# Fitting a nanobody to an SRCR domain-containing protein

How does a binder grip a surface with so few polar handles? This site on an SRCR domain-containing protein from Pseudomonadota is mostly loops and strands rich in alanine, proline, valine and leucine, with no obvious partner for a salt bridge.

Target: MPGALMHLGAAVTCAHGGPATPTSPYSRVTLSGRAVVTVAGSYTVAYCNLPSAAAALRCVAGQWLSGTTRVFAGGRALALDTSLSLCVPNGAPLVVLDCQTRVSAV

Starting nanobody: QLQLQESGPGLVKPSETLSLTCTVSGGSILNKYYLWSWIRQPPGKGLEWIGHIFYRGYTTYNPSLKNRVTISVDTSKNQFSLKLSSVTAADTAVYYCAREPIRNGELDSRGQGTLVTVSS

Modelled complex:
Amino acid sequence: MPGALMHLGAAVTCAHGGPATPTSPYSRVTLSGRAVVTVAGSYTVAYCNLPSAAAALRCVAGQWLSGTTRVFAGGRALALDTSLSLCVPNGAPLVVLDCQTRVSAV
Amino acid sequence: QLQLQESGPGLVKPSETLSLTCTVSGGSILNKYYLWSWIRQPPGKGLEWIGHIFYRGYTTYNPSLKNRVTISVDTSKNQFSLKLSSVTAADTAVYYCAREPIRNGELDSRGQGTLVTVSS
């Protein structure tokens, strides 16, 4: 599936609004000085907005599960804004609120 | 302007399934910035969150209701729905559907509500 390449500094949350930050961006490839993110690279999620009745389910981490099929960095596919994703423990997706639009891939 | 309207039977027998539909107008349910939520208010009590759904089908439910709740979306009708199985008198409440912005998690729009009474 085509999409915009994900990068450090893109605005990403869990589906419950918790800001998600990459923990291991791939710094050897950059988009305007911001490292790309690969599939299986992790995110830390903070301040997931699930109600207190479901506090034990609040997202704490996430990752991209799919990515590019023809472009790789460090032997891993690159994450796209259209990539499948998963947060733990509740299974919610990552949501891209804003990212660069100049560079796309498949 | 976004409008949400609950519909469904106002009377449900014990042990049966409560089923409600929320029709959304003035905006699309296919929206990556929002969750679509069900809440309820039993008589004389506070609001209780039931659960919500993301338009791609991911749901999260109140753990106290998890085994009895299903929330689903019908994108072709711009609707989302609630099924609550095995109801008892404790499930008598005013049920509301609502829109929940992902960014802050506070409900920004809510339907008028519909009373559902569980009674023989």
């Amino acid at each position: 599936m085509p999409g915009a390449l994900m990068h450090l500094g893109a605005a990403v949350t869990c589906a419950h609004g918790g800001p998600a930050t990459p923990t291991s961006p791939y710094s050897r490839v950059t988009l305007s000085g911001r490292a790309v993110v690969t599939v299986a690279g992790s995110y830390t999620v903070a301040y997931c907005n699930l109600p207190s009745a479901a506090a034990a389910l609040r997202c704490v981490a996430g990752q991209w599960l799919s990515g590019t099929t023809r472009v790789f960095a460090g032997g891993r596919a690159l994450a796209l804004d259209t990539s499948l994703s998963l947060c733990v423990p509740n299974g919610a997706p990552l949501v891209v609120l804003d990212c660069q639009t100049r560079v796309s891939a498949v | 302007q976004l409008q949400l309207q609950e519909s469904g039977p106002g009377l449900v027998k014990p042990s049966e399934t409560l089923s409600l539909t929320c029709t959304v107008s003035g905006g699309s349910i296919l929206n990556k910035y929002y969750l679509w939520s069900w809440i309820r208010q039993p008589p004389g009590k506070g609001l209780e969150w039931i659960g919500h759904i993301f338009y791609r089908g991911y749901t999260t439910y109140n753990p106290s209701l998890k085994n009895r709740v299903t929330i689903s979306v019908d994108t072709s009708k711009n609707q989302f729905s609630l099924k609550l199985s095995s109801v008892t008198a404790a499930d008598t409440a005013v049920y509301y559907c609502a829109r929940e912005p992902i960014r802050n998690g506070e409900l920004d729009s809510r339907g008028q509500g519909t009373l559902v009474t569980v009674s023989s």

The structures and the effect of each mutation come from computation, not measurement. Numbering runs sequentially along each chain and follows no antibody scheme.

The nanobody meets the site with its three binding loops, CDR1 to CDR3, and with framework residues Trp49 and Pro63. Each mutant is made from and compared with the working design, the best so far.

## Thr60→Val and Ile102→Tyr

CDR2's Thr60 hydrogen-bonds to target His16 and touches Leu50, while CDR3's Ile102 rests on target Ala15 and pairs backbones with Gly17. What do valine and tyrosine do in their places?

Predicted affinity falls sharply, and no reliable pose emerges. This mutant alone cannot apportion the blame.

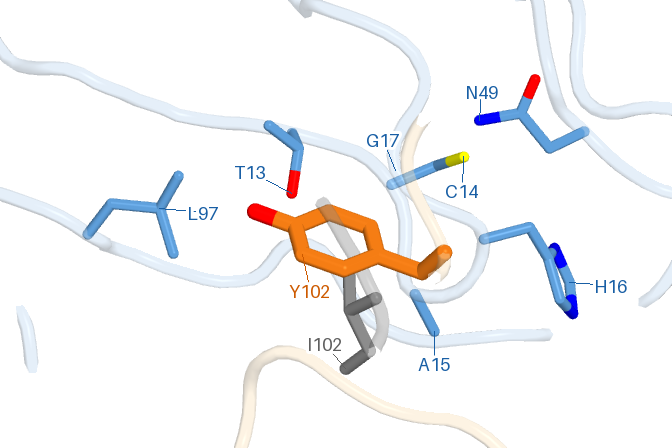
Ile102→Tyr, old side chain gray and new orange, with target residues including Ala15 and Gly17 in blue. Dashes in these pictures mark polar contacts in a single prediction; the text counts only contacts that most of the models share.

## Ile102→Tyr

What if only Ile102, beside target Ala15 and Gly17, becomes tyrosine?

The mutant ranks worse and cannot be placed confidently. The ring may be too bulky, and the milder loss suggests that Val60 adds harm in the pair.

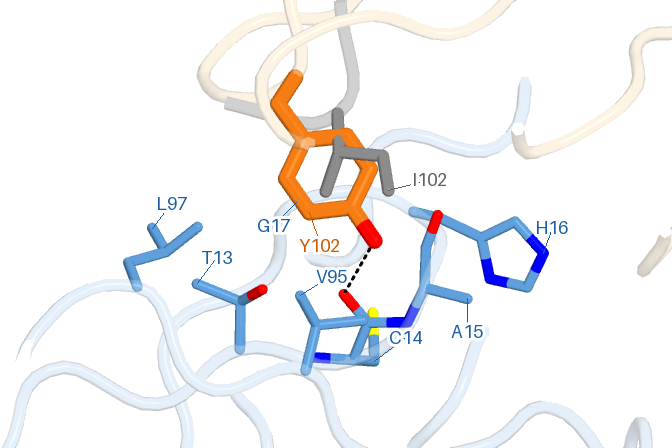
Ile102→Tyr near target Ala15, His16 and Gly17.

## Tyr58→Trp

CDR2's Tyr58 lies against target Pro93. How does tryptophan compare?

The predicted effect is negative. The pose is uncertain, so crowding by the larger ring is only a guess.

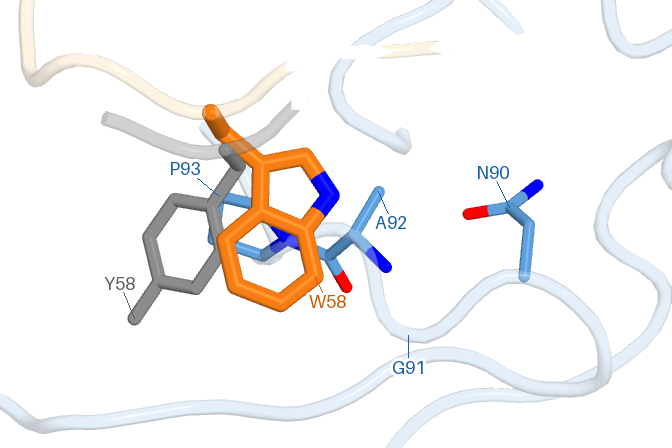
Tyr58→Trp beside target Asn90 through Pro93.

## Tyr58→Trp and Ile102→Thr

What if tryptophan again replaces Tyr58 on target Pro93, while threonine replaces Ile102 on target Ala15?

Predicted affinity falls, with no dependable pose. Tryptophan alone also loses ground, so threonine need not be at fault.

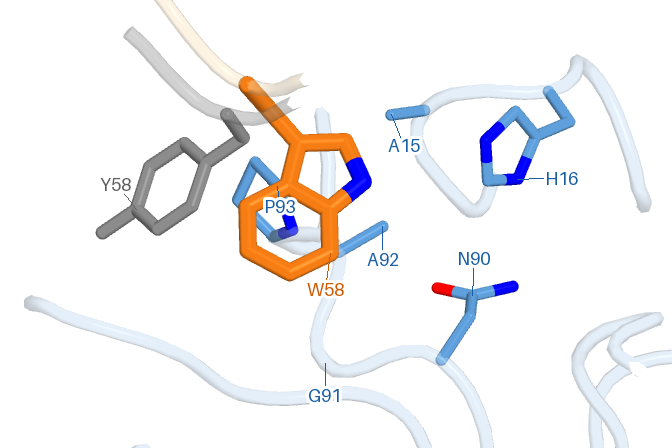
Tyr58→Trp with target His16, Asn90 and Pro93.

## Asn104→Glu

CDR3's Asn104 grazes target Asn49. Does glutamate's negative charge matter here?

The ranking hardly moves. Glu104 makes the same faint contact, probably too peripheral to count.

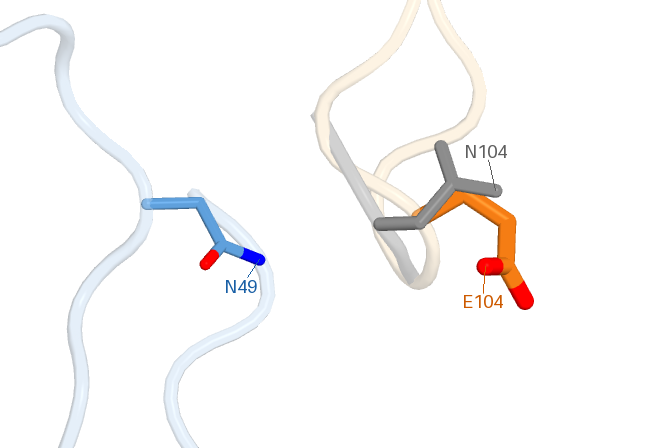
Asn104→Glu near target Asn49.

## Ile102→Asn

What happens when polar asparagine replaces Ile102 against target Ala15 and Gly17?

Predicted affinity holds steady. Asn102 keeps the backbone bond but leaves Ala15, and binder His52 stops packing against target His16. New contacts may compensate: binder Lys32 and Phe54 reach target Val95, and Phe54 also meets Ala15.

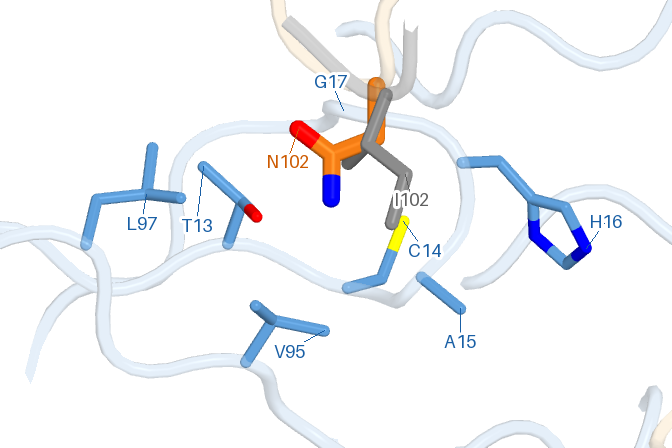
Ile102→Asn beside target Ala15 and Gly17.

## Arg56→Tyr

CDR2's Arg56 only brushes target Leu84. How does an aromatic ring fare there?

It ranks worse, leaving no trustworthy contacts to explain why.

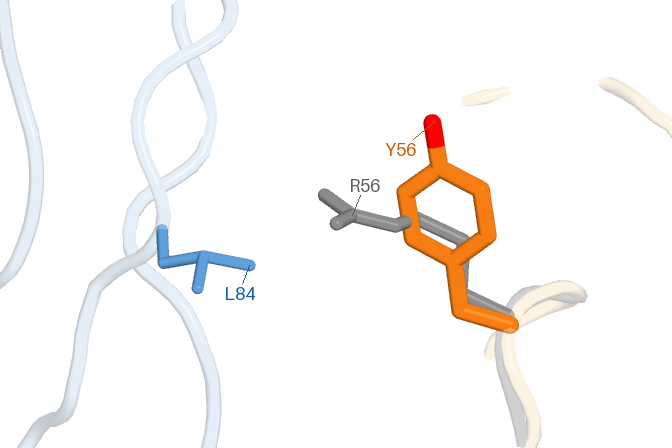
Arg56→Tyr near target Leu84.

## Arg56→Ser

And if Arg56, at the edge of target Leu84, shrinks to serine?

The predicted effect is neutral, and Ser56 finds no consistent partner. Binder Phe54 gains target Val95 and binder Tyr58 bonds to the target's Ala92 backbone, perhaps offsetting a lost hydrogen bond from binder His52 to target His16.

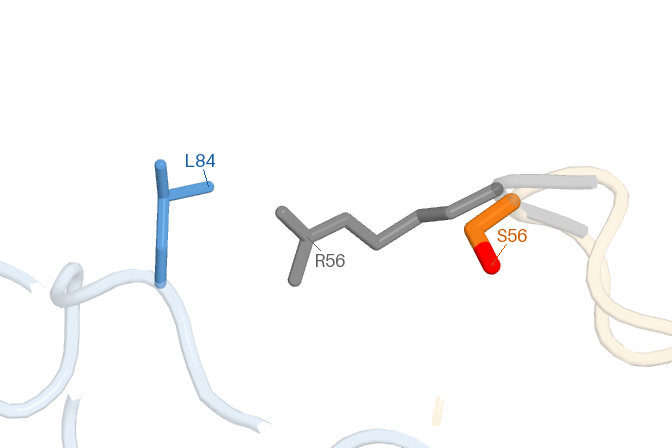
Arg56→Ser near target Leu84.

## Phe54→Val

CDR2's Phe54 covers target Pro93. What does the smaller valine do?

Predicted affinity falls, and the pose becomes uncertain. Valine may be too short to reach the proline.

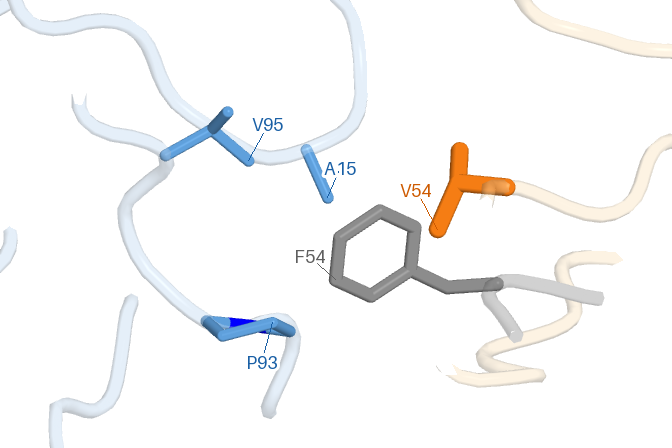
Phe54→Val with target Ala15, Pro93 and Val95.

## Gly105→Lys

CDR3's Gly105 scarcely meets target Asn49. What does a long side chain change?

The mutant ranks about level. Lys105 leans on Asn49, and binder Phe54 and Arg103 gain target Val95 and Leu97, respectively. Losing binder Ile102's backbone bond to target Gly17 may cancel these gains.

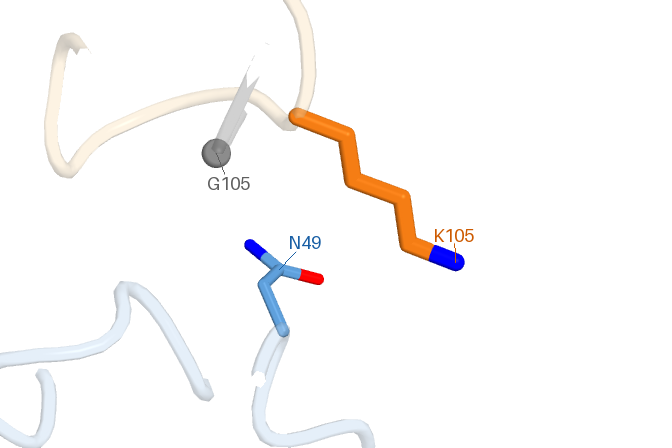
Gly105→Lys beside target Asn49.

## Tyr61→Asn

CDR2's Tyr61 skims target Leu57. Does its ring matter?

Predicted affinity is essentially unchanged. Asn61 remains as marginal, suggesting that the ring contributes little. Binder Trp49 and His52 lose their packing against target Leu50 and His16 at no evident cost.

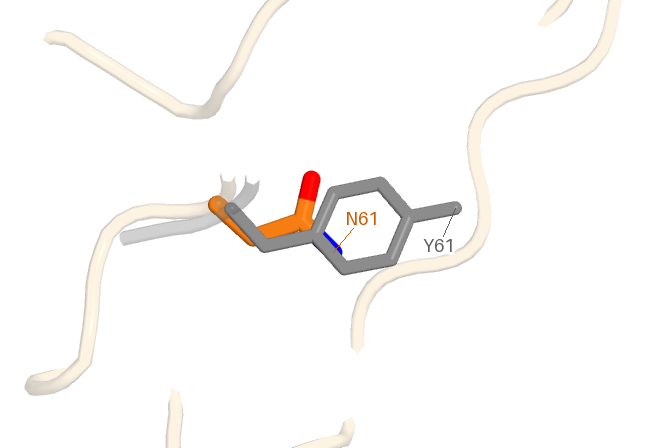
Tyr61→Asn, with no target residue close enough to draw.

## Tyr33→Leu

CDR1's Tyr33 sits against target Leu97. How does leucine compare?

The ranking stays about the same. Yet Leu33 only grazes Leu97, binder Trp49 leaves target Leu50, and binder His52 loses both its bond and its packing with target His16. The contacts do not explain this tolerance.

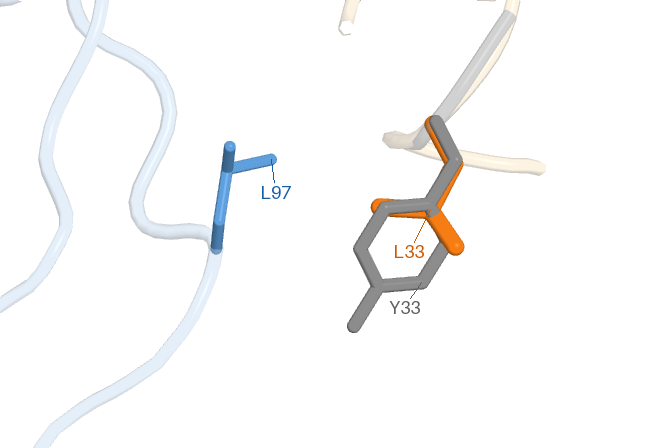
Tyr33→Leu beside target Leu97.

## Thr60→Arg

What if arginine replaces Thr60, next to target His16 and Leu50?

The predicted effect is strongly negative, with no credible pose. A long, charged side chain probably fits poorly in this largely nonpolar space.

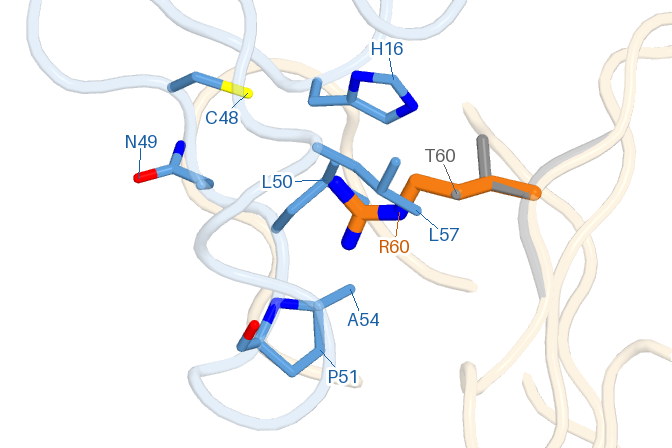
Thr60→Arg laid onto the earlier design's pose, near target His16, Leu50 and Leu57.

## Thr60→Leu

Leucine cannot reproduce Thr60's side-chain hydrogen bond to target His16, but offers more hydrocarbon beside Leu50. How does that trade work out?

Predicted affinity rises, and this mutant replaces the start as the working design. Leu60 touches target Leu50 and Asn90, and binder Phe54 gains target Val95. Binder Lys32 loses its bond to the target's Val96 backbone, while binder Trp49 and His52 stop packing against Leu50 and His16. Leucine's reach probably repays the lost hydroxyl, as shorter valine apparently cannot, without bringing arginine's charge.

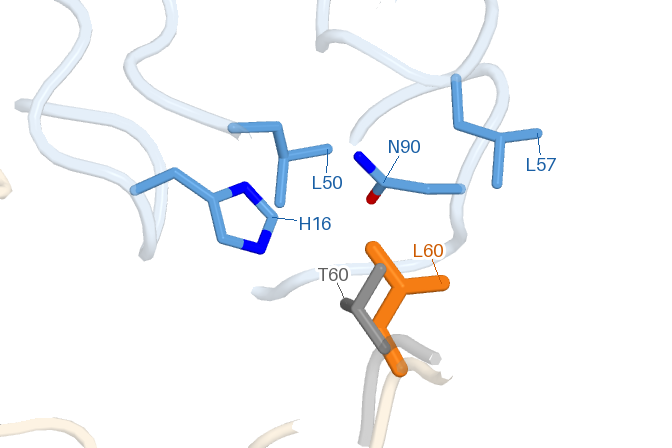
Thr60→Leu among target His16, Leu50, Leu57 and Asn90.

## Phe54→Leu and Gly105→Pro

Binder Phe54 now covers target Pro93 and Val95, while Gly105 still just brushes target Asn49. What follows when they become leucine and proline?

The pair ranks better, and both mutations join the working design. Leu54 retains only Pro93, Pro105 settles against Asn49, and binder Ile102 loses its backbone bond to target Gly17. Leucine may reach where valine cannot, and proline may stiffen CDR3, but neither can be credited alone.

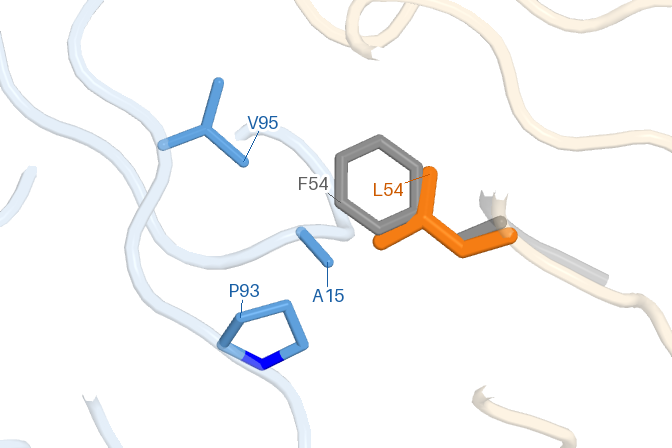
Phe54→Leu with target Ala15, Pro93 and Val95.

## Leu60→Pro

Binder Leu60 spans target Leu50 and Asn90. How does proline fare here?

Predicted affinity drops steeply, so leucine stays. No pose is reliable, but proline, shorter and lacking a backbone NH, may both forfeit packing and distort the chain.

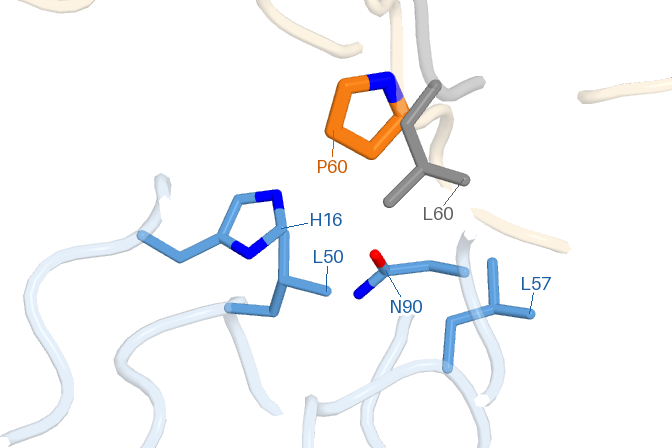
Leu60→Pro near target His16, Leu50 and Asn90.

## Arg56→Asn

Binder Arg56 now has no lasting target contact. What does asparagine change?

The predicted effect is positive, and the mutation is kept. Asn56 lightly touches target Pro93, while binder Tyr58 trades a hydrogen bond it has by now formed with target His16 for one to the target's Asn90 backbone. The benefit may therefore be indirect, through the seating of Tyr58.

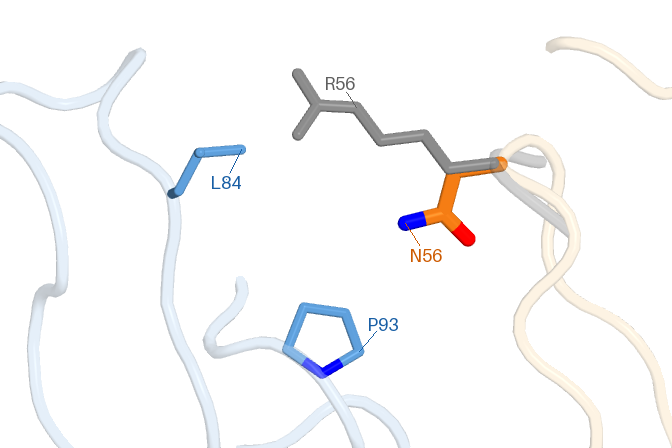
Arg56→Asn near target Leu84 and Pro93.

## What this target wants

The best design combines Phe54→Leu, Arg56→Asn, Thr60→Leu and Gly105→Pro. It ranks far better than the start, with a moderately confident predicted interface.

Final nanobody: QLQLQESGPGLVKPSETLSLTCTVSGGSILNKYYLWSWIRQPPGKGLEWIGHILYNGYTLYNPSLKNRVTISVDTSKNQFSLKLSSVTAADTAVYYCAREPIRNPELDSRGQGTLVTVSS

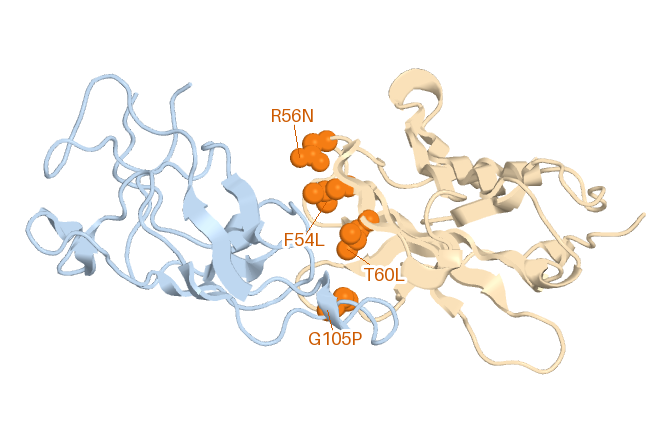
The final complex, target pale blue and binder pale orange, with side chains that differ from the start as orange spheres.

The predictions favor an interface centered on CDR2. Binder position 60 suits leucine, nonpolar and long enough to touch target Leu50 and Asn90. Position 58 prefers tyrosine to tryptophan, lying against target His16 and Gly91 through Pro93 while hydrogen-bonding to Asn90. Binder position 54 appears to need the reach of leucine or phenylalanine toward target Pro93, and position 56 does best with compact, polar asparagine.

Around this center, binder His52 bonds to target His16, and the framework's Trp49 and Pro63 meet target Ala54. Binder Tyr33 and Arg103 cover target Leu97, while binder Ile102 and Pro105 rest on target Ala15 and Asn49. Binder positions 33, 61 and 104 tolerate the mutations tried.

In the binder, the predictions argue most strongly against arginine or proline at 60, and probably against valine there too. They also disfavor valine at 54, tryptophan at 58, and tyrosine at 56 or 102.